# Nanobody variants against a cupin domain-containing protein

The target is a cupin domain-containing protein from Candidatus Kryptonia.

Target sequence: MKLTRWDKSYKPDVEELKNILRSEGMTPYIWMDEPGTYYGNHSHAFDEVRWVVSGKMRYGVNNEEFVLGPGDRLDLPAGTIHWARVEGDEPVVYLCASK

Starting nanobody, numbered sequentially along the chain: QVQLQESGGGLVQPGGSLRLSCTASESIFKKSNMGWYRQISGKERELVARILHGAPIPDYSDSVKGRFTITRDNTKNTVYLQMNSLKRGDTAVYYCNAMYKIGGEPEEIWGQGTQVTVSS

Backbone model:
């Protein structure tokens, strides 16, 4: 897995992030989850990318936990077991892509 | 089983207008990004317009931006595509799409398609 933290002083722009993912050969879609949303341990048959636009999402991977905030990107290889939960009381908006 | 009910296709002259409608069950509609794709003869199905569940944030393909408008009516569980300034190149089968997640995996439901023909 690869975790890339947002290192810019401005907020992530969804169209900019979509264009980056498209340039990497992916077809992104936007998703929103409400507070309290939880995806229990699962894996995907394809490589997956999650890129947060706003809000926060907590992930558990390989017995580690971390929180993605605005601009943070998570790349998960196929077969990586993980769970995800909305962090805090605000919705999370993020881009989803697979390869 | 039919889970998305599409209507509003037909024959129209260039420069004309049509309005497509797609109705879903309340449970599918509430949890789904609703949208329209089209298949132009001889091409792959392409996104036309999509609107996020939970917020009125539309996403348009460049080819229809400024001419087409997607809206959702949560009281009728219906998404609409208003198609203005239609061109012959808009001739396609238009499919309603609902995309939602189960266990973190995207699931998609497709309508049966409605033909839009732009011809003089």
């Amino acid at each position: 897995m690869k975790l890339t933290r947002w290192d810019k002083s401005y907020k992530p722009d969804v169209e900019e992030l979509k264009n980056i993912l498209r340039s990497e050969g992916m077809t992104p879609y936007i998703w929103m989850d409400e507070p309290g949303t939880y995806y229990g341990n699962h894996s995907h048959a394809f490589d997956e990318v999650r890129w947060v636009v706003s809000g926060k999402m907590r992930y558990g991977v390989n017995n580690e936990e971390f929180v993605l905030g605005p601009g943070d990107r998570l790349d998960l290889p196929a077969g990586t077991i993980h769970w995800a939960r909305v962090e805090g009381d605000e919705p999370v908006v993020y881009l989803c892509a697979s390869k | 089983q039919v889970q998305l009910q599409e209507s509003g296709g037909g024959l129209v002259q260039p420069g004309g207008s049509l309005r497509l409608s797609c109705t879903a069950s309340e449970s599918i509609f509430k949890k789904s990004n609703m949208g329209w794709y089209r298949q132009i003869s001889g091409k792959e199905r392409e996104l036309v317009a999509r609107i996020l569940h939970g917020a009125p944030i539309p996403d348009y393909s460049d080819s229809v931006k400024g001419r087409f408008t997607i809206t959702r009516d949560n009281t009728k569980n219906t998404v609409y595509l208003q198609m203005n300034s239609l061109k012959r190149g808009d001739t396609a089968v238009y499919y309603c799409n609902a995309m939602y997640k189960i266990g973190g995996e995207p699931e998609e439901i497709w309508g049966q398609g409605t033909q839009v023909t732009v011809s003089s």

All structures here are computed, so every effect on binding is a prediction rather than a measurement.

Variant 1. The binder's changes are Asp59→Tyr/Gly103→Val. Asp59, in CDR2, forms a salt bridge with target Lys18 despite lying near target Glu15, while Gly103, in CDR3, grazes target Tyr39 and His42. The pair is computed to be strongly unfavorable, leaving the starting design as the incumbent. No reliable pose emerges. Tyrosine cannot keep the salt bridge, though replacing a flexible glycine could also be costly.

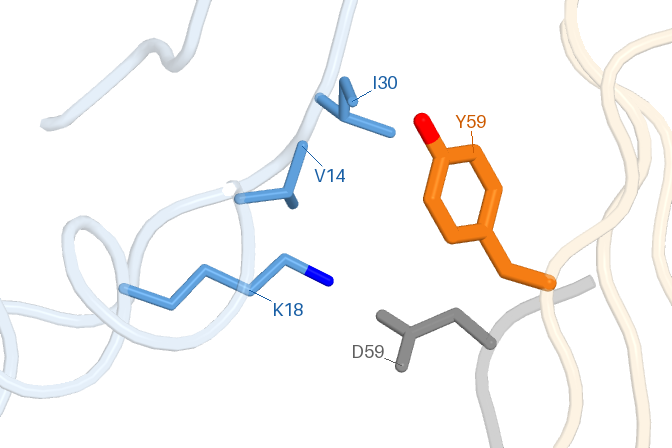
Asp59→Tyr beside target Val14, Lys18 and Ile30, with the old side chain gray, the new one orange and target residues blue. These views use one predicted model apiece and draw its polar contacts as dashes; the description keeps to bonds found in a majority of the models.

Variant 2. This variant carries Asn33→Asp/Arg50→Gly/Leu52→Lys/Pro106→Ala. Asn33, in CDR1, hydrogen-bonds to the backbone of target Ile30 and rests against target Trp31. In CDR2, Arg50 lies on target Tyr29, and Leu52 covers target Ile30, Trp31 and Met32. Pro106, in CDR3, skims target Tyr29. The set is computed to be very unfavorable, with no dependable placement. New charges against a largely nonpolar strand are a plausible cause.

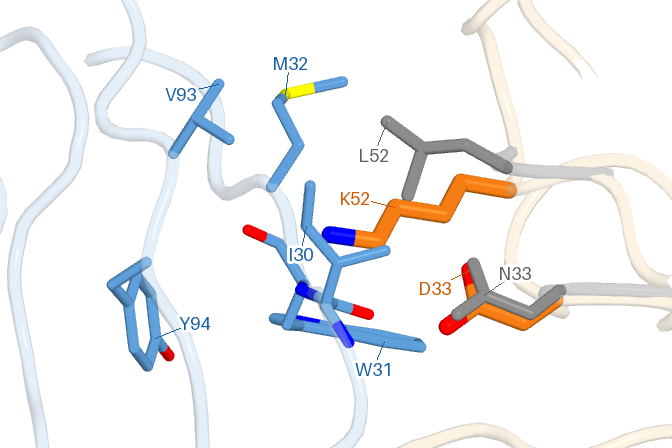
Leu52→Lys and Asn33→Asp, overlaid on the incumbent's pose, near target Ile30, Trp31 and Met32.

Variant 3. Next comes Lys31→Arg/Arg50→Tyr/Asp59→Leu/Tyr100→Gly. Lys31 (CDR1) and Tyr100 (CDR3) only brush target Trp31, whereas Arg50 contacts target Tyr29 and Asp59 pairs with target Lys18. Together the changes are computed to be highly unfavorable, and the pose is uncertain. The salt bridge is again removed, but any of the other changes might contribute.

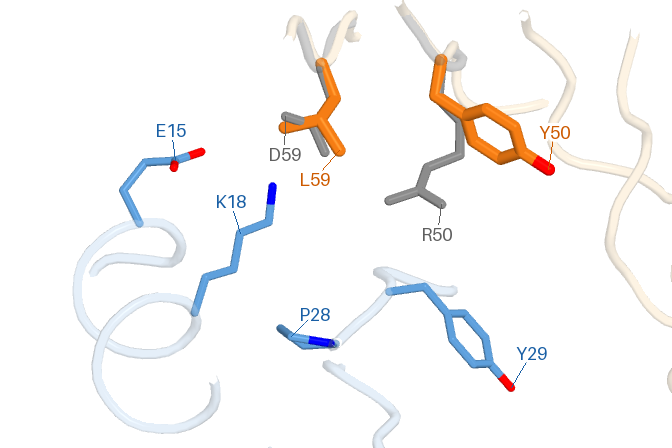
Arg50→Tyr and Asp59→Leu, overlaid on the incumbent's pose, with target Glu15, Lys18, Pro28 and Tyr29.

Variant 4. The changes are His53→Leu/Met99→Ile/Gly103→Glu/Glu105→Gln. His53, in CDR2, lies against target Trp31 and Met32 and hydrogen-bonds to the latter's backbone. In CDR3, Met99 contacts target Tyr29 and Trp31, Gly103 grazes target Tyr39 and His42, and Glu105 hydrogen-bonds to target His44. This combination is computed to be strongly unfavorable and yields no trustworthy complex. Leucine's side chain cannot hydrogen-bond, which is one possible explanation.

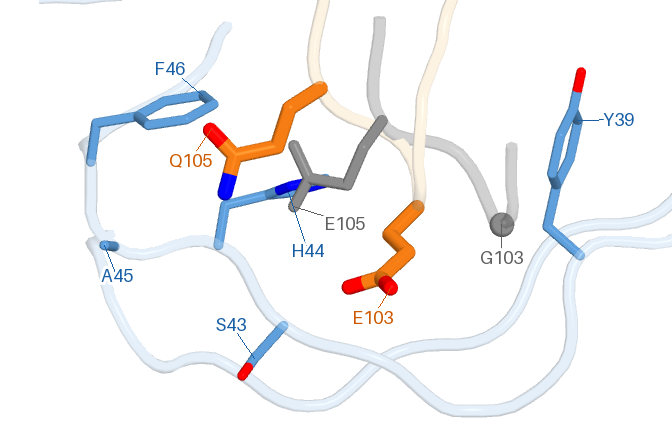
Glu105→Gln and Gly103→Glu near target Tyr39, Ser43, His44 and Phe46.

Variant 5. Here the binder takes Leu52→Tyr/Glu105→Arg. Leu52 spans target Ile30 to Met32, and Glu105 both touches and hydrogen-bonds to target His44. The result is computed to be unfavorable. Tyr52 keeps only target Ile30, and Arg105 bonds to the backbone of target Ser43 instead. Binder His53 also loses target Trp31, and binder Lys101 loses target Tyr29, suggesting that the larger side chains unsettle neighboring packing.

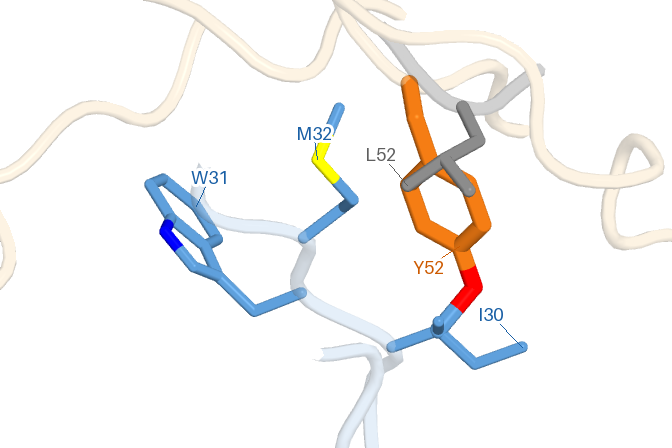
Leu52→Tyr beside target Ile30, Trp31 and Met32.

Variant 6. CDR3 receives Met99→Lys/Lys101→Tyr/Gly104→Ile/Pro106→Asp. Met99 and Lys101 both lie on target Tyr29 and Trp31, and Lys101 hydrogen-bonds to target Tyr94 near the target's own Arg50. Gly104 skirts the target loop around His42, and Pro106 skims target Tyr29. The changes are computed to be very unfavorable, giving no credible pose. Replacing both glycine and proline may reshape CDR3.

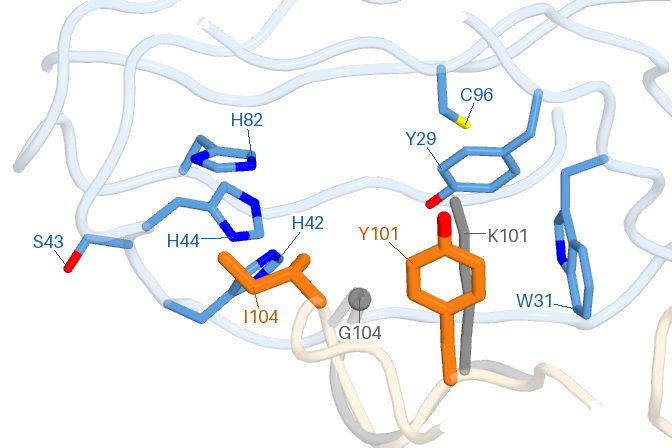
Lys101→Tyr and Gly104→Ile, overlaid on the incumbent's pose, near target Tyr29, Trp31, His42 and His44.

Variant 7. This one combines Asp59→Gly/Gly104→Arg. Asp59 supplies the salt bridge to target Lys18, and Gly104 lightly touches target Tyr39, His42, His44 and Arg50. The pair is computed to be strongly unfavorable, and the binder cannot be placed reliably. The missing acid could be responsible, as could a long cation where there may be little room.

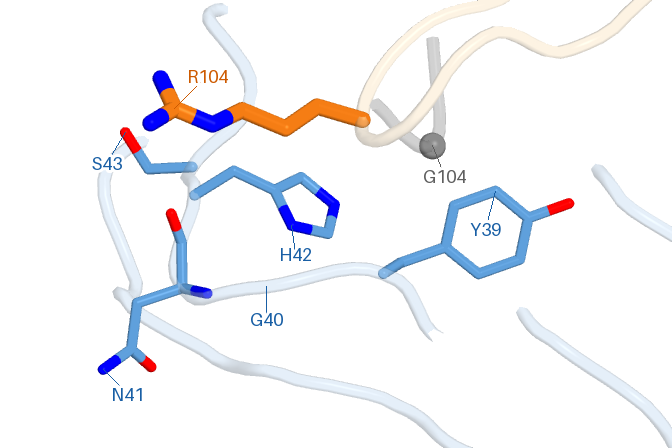
Gly104→Arg, overlaid on the incumbent's pose, beside target Tyr39, His42 and Ser43.

Variant 8. The changes are Leu52→Val/Tyr100→Phe. Leu52 sits over target Ile30, Trp31 and Met32, while Tyr100 just reaches target Trp31. The variant is computed to be strongly favorable and becomes the incumbent. Val52 keeps target Ile30 and Met32, and Phe100 remains marginal. Binder Ile57 now meets target Val93, and binder Asp59 meets target Ile30. A shorter nonpolar side chain may let CDR2 settle closer, although removing the tyrosine hydroxyl could also help.

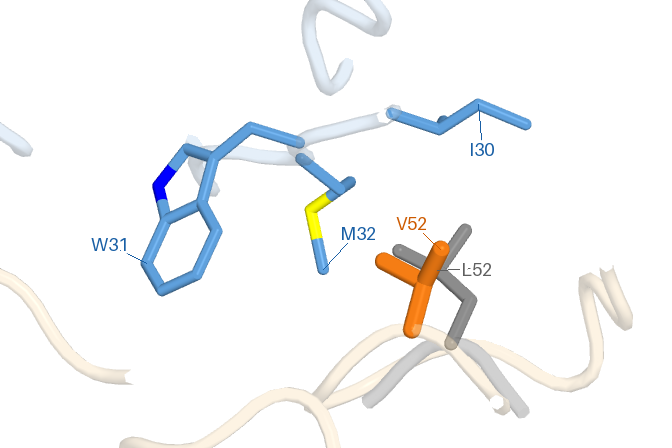
Leu52→Val against target Ile30, Trp31 and Met32.

Variant 9. Onto that design go Met99→Leu/Glu105→His. Met99 contacts target Tyr29 and Trp31, and Glu105 rests on target His44. The pair is computed to be favorable and is carried forward. Leu99 retains only target Tyr29, but His105 lies against both target His42 and His44, and binder Pro106 gains target Phe46. A compact ring may suit this histidine-bearing loop, though neither change is tested alone.

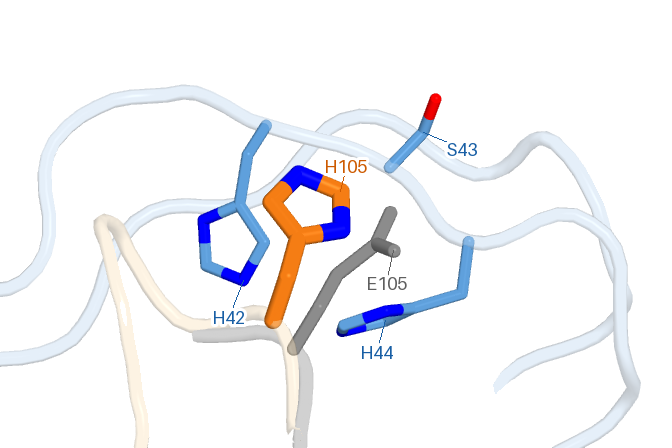
Glu105→His beside target His42, Ser43 and His44.

Variant 10. CDR2 takes His53→Lys/Ala55→Ile. His53 contacts target Trp31 and hydrogen-bonds to the backbone of target Met32, a residue that Ala55 scarcely reaches. The effect is computed to be about neutral, so the incumbent stays. Lys53 preserves both interactions, and Ile55 adds packing on target Met32 and Val93. Those gains may be offset elsewhere: binder Asp59 leaves target Ile30, and binder Lys65 loses a salt bridge to target Glu15.

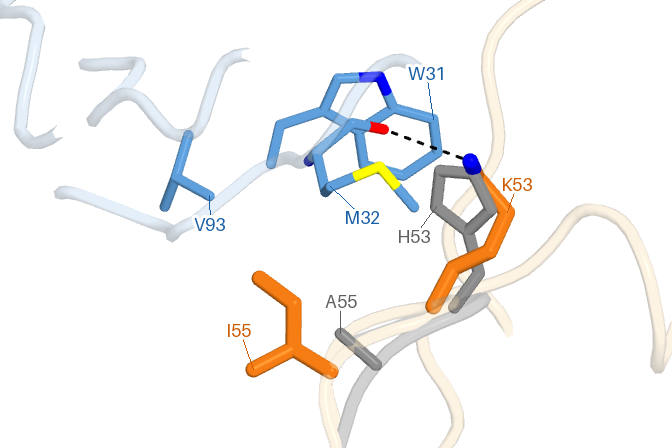
His53→Lys and Ala55→Ile with target Trp31, Met32 and Val93.

Variant 11. Next is Asp59→Lys/Phe100→His. Asp59 pairs with target Lys18, sits near target Glu15 and touches target Ile30, while Phe100 brushes target Trp31. The variant is computed to be highly unfavorable, with no settled pose. Reversing the charge might have suited target Glu15, but the result suggests that pairing with target Lys18 matters more. His100 may share the blame.

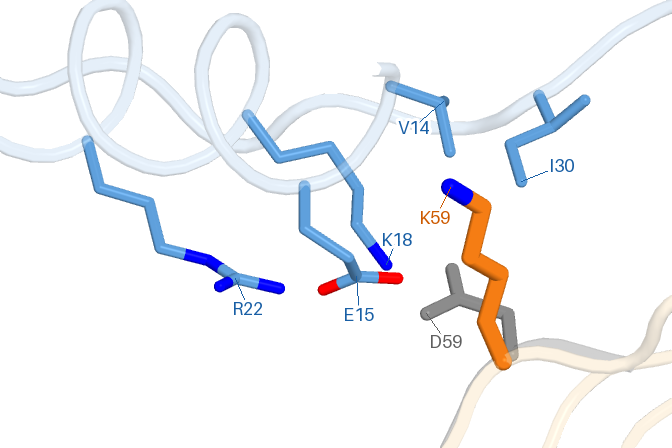
Asp59→Lys, overlaid on the incumbent's pose, near target Glu15, Lys18, Arg22 and Ile30.

Variant 12. Two neighbors change in Val52→Lys/His53→Val. Val52 rests on target Ile30, and His53 contacts target Trp31 and the backbone of target Met32. They are computed to be strongly unfavorable, and no convincing complex forms. Lysine probably suits the nonpolar site at 52 poorly, while valine at 53 offers no side-chain hydrogen bond.

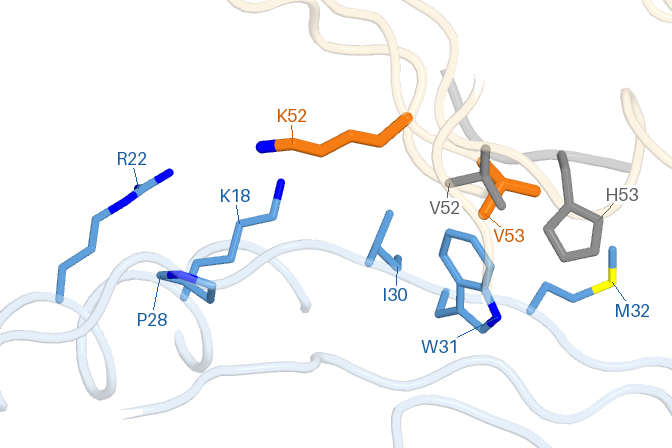
Val52→Lys and His53→Val with target Lys18, Ile30, Trp31 and Met32.

Variant 13. This variant introduces Ile57→Ser/Leu99→Thr/Gly104→Leu/His105→Ser. Ile57, in CDR2, now only grazes target Ile30 and Val93, and Leu99 lies on target Tyr29. Gly104 skirts the target loop where His105 contacts His42 and His44. The set is computed to be very unfavorable, leaving the pose unresolved. Small polar residues probably give up useful packing, and leucine may crowd the glycine's site.

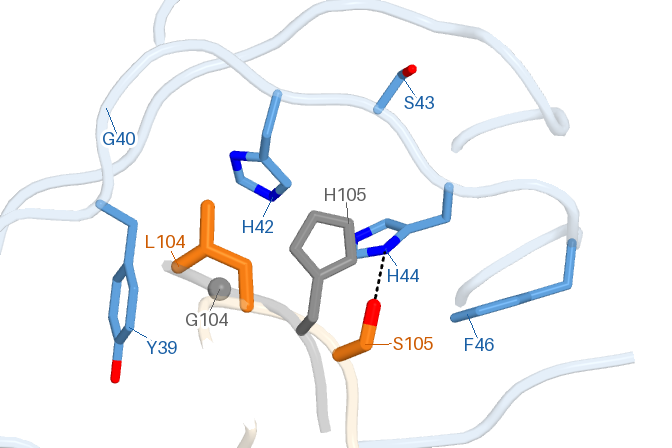
Gly104→Leu and His105→Ser near target Tyr39, His42, His44 and Phe46.

Variant 14. The changes are His53→Lys/Ala55→Ile/Pro56→Asp/Lys101→Met. His53 engages target Trp31 and the Met32 backbone, Ala55 grazes target Met32, and Pro56, also in CDR2, has no lasting contact. Lys101 lies among target Tyr29, Trp31 and Tyr39, hydrogen-bonded to target Tyr94 but close to target Arg50. The combination is computed to be favorable and replaces the incumbent. Lys53 and Ile55 repeat the gains and losses of variant 10, which was neutral, pointing to the other changes. Met101 gives up the hydrogen bond but keeps the aromatic contacts without facing a like charge, a plausible advantage. Asp56 makes no steady contact, though an indirect effect is possible.

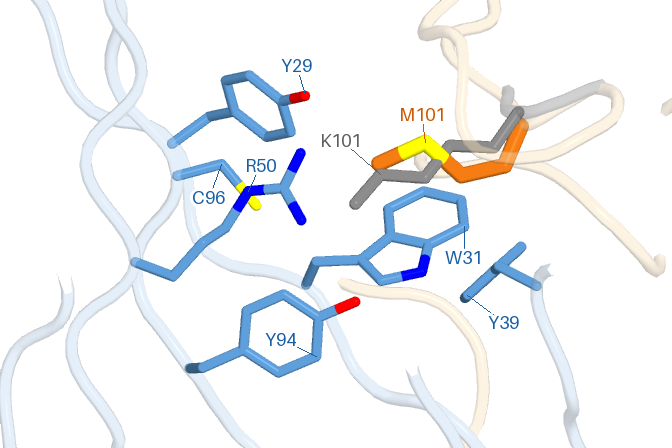
Lys101→Met among target Tyr29, Trp31, Tyr39, Arg50 and Tyr94.

Variant 15. Now the binder takes Lys31→Arg/Pro106→Ala. Lys31 brushes target Trp31, and Pro106 skims target Tyr29 and His44. The pair is computed to be essentially neutral and is not kept. Arg31 and Ala106 remain peripheral, although binder Leu99 picks up target Trp31. These edge positions appear to tolerate modest changes.

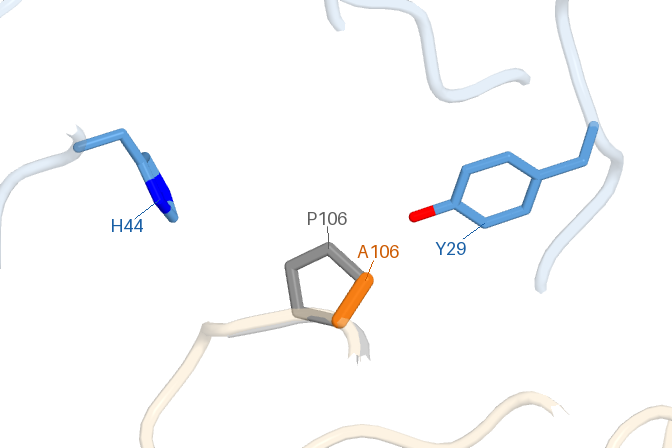
Pro106→Ala near target Tyr29 and His44.

Variant 16. Here the changes are Val52→Phe/Ile55→Thr/Leu99→Phe/Gly104→Val. Val52 contacts target Ile30, Ile55 contacts target Met32 and Val93, and Leu99 contacts target Tyr29. Gly104 grazes target Tyr39, His42 and His44. The outcome is computed to be strongly unfavorable, without a reliable pose. Added bulk at 52, 99 or 104 may obstruct the fit, and threonine makes position 55 less nonpolar.

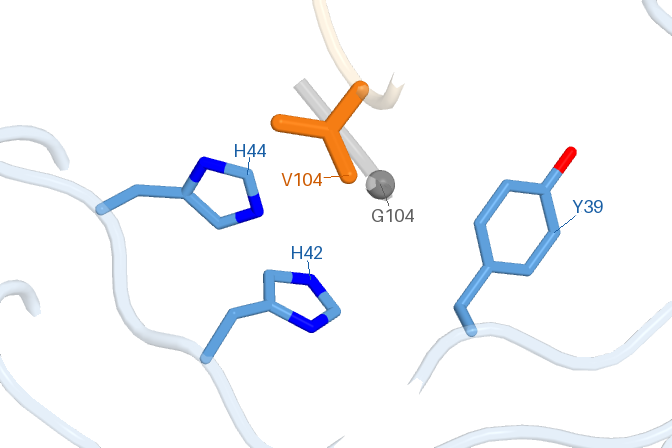
Gly104→Val beside target Tyr39, His42 and His44.

Variant 17. This variant pairs Asn33→Ile/Leu99→Val. Asn33 hydrogen-bonds to the backbone of target Ile30 and touches target Trp31, while Leu99 rests on target Tyr29. It is computed to be highly unfavorable, and its placement is uncertain. Isoleucine lacks the amide that can pair with an exposed strand backbone, and valine may be too short or branch too near the main chain.

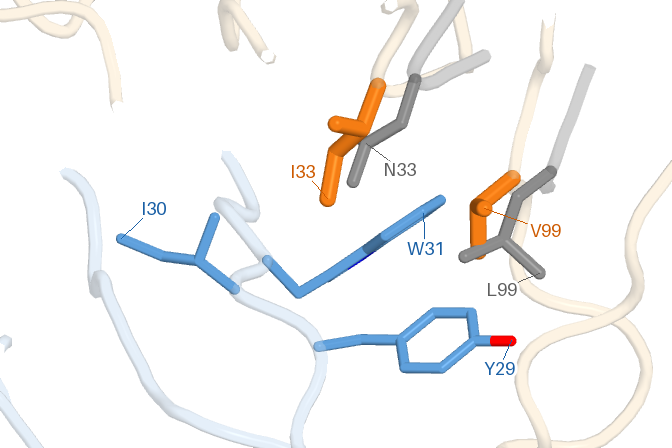
Asn33→Ile and Leu99→Val along target Tyr29, Ile30 and Trp31.

Variant 18. Next comes Asp59→Ser/Leu99→Pro. Asp59 forms the salt bridge with target Lys18, and Leu99 lies against target Tyr29. The changes are computed to be very unfavorable, with no dependable complex. Serine removes the charge, and proline may distort the base of CDR3. Either could suffice.

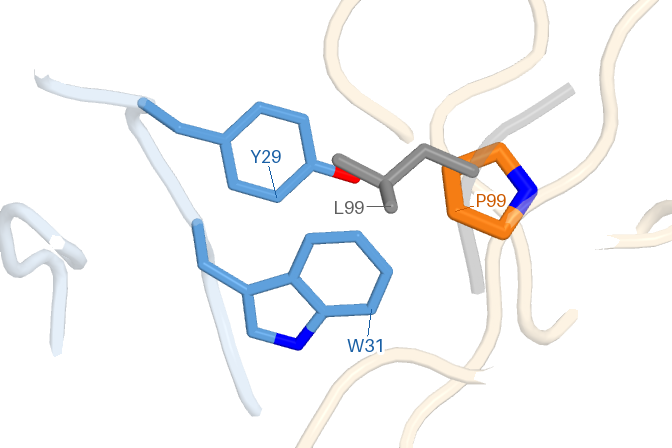
Leu99→Pro beside target Tyr29 and Trp31.

Variant 19. The changes are Lys31→Arg/Met101→Leu. Lys31 just reaches target Trp31, while Met101 nestles among target Tyr29, Trp31 and Tyr39. The pair is computed to be unfavorable, so the incumbent stands. Arg31 stays marginal, Leu101 loses target Tyr29, and binder Ile55 loses target Val93. Since Arg31 was tolerated in variant 15, leucine is the likelier cause, perhaps lacking methionine's reach and flexibility.

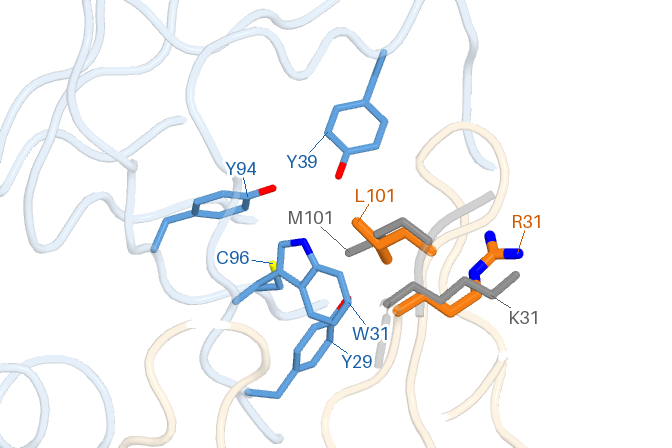
Met101→Leu and Lys31→Arg with target Tyr29, Trp31, Tyr39 and Tyr94.

The best design is variant 14, which carries Leu52→Val/His53→Lys/Ala55→Ile/Pro56→Asp/Met99→Leu/Tyr100→Phe/Lys101→Met/Glu105→His. It is computed to be strongly favorable relative to the start, with a confidently predicted interface.

Its sequence is: QVQLQESGGGLVQPGGSLRLSCTASESIFKKSNMGWYRQISGKERELVARIVKGIDIPDYSDSVKGRFTITRDNTKNTVYLQMNSLKRGDTAVYYCNALFMIGGHPEEIWGQGTQVTVSS

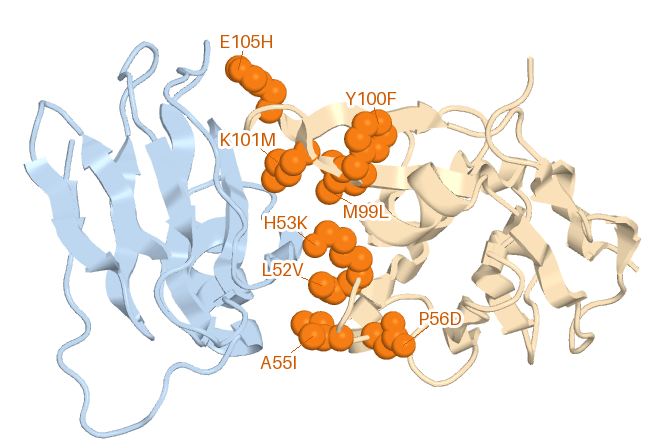
The whole final complex, with the target pale blue, the binder pale orange and side chains that differ from the start as orange spheres.

The predictions favor a binder that covers the target's strand from Tyr29 to Met32 with well-fitted nonpolar groups and hydrogen-bonds to the backbone. Binder Asn33, Arg50 and Lys53 bond to the backbones of target Ile30, Pro28 and Met32, respectively, while also lying against target Trp31 or Tyr29. A small aliphatic residue at binder position 52 suits target Ile30, and isoleucine at 55 reaches target Met32 and Val93, though without a clear benefit of its own.

In the binder's CDR3, the models favor leucine at 99 against target Tyr29, a flexible, uncharged methionine at 101 among the target's aromatic rings, and histidine at 105 against target His44. They also favor keeping binder Asp59 opposite target Lys18 and glycine at binder positions 103 and 104.

The predictions argue against aromatic or charged residues at binder position 52, purely nonpolar ones at 33 or 53, and departures from leucine or methionine at 99. Because every variant combines changes, these preferences are inferences, best supported where replacements repeatedly fare poorly, as at binder Asp59 and Gly104.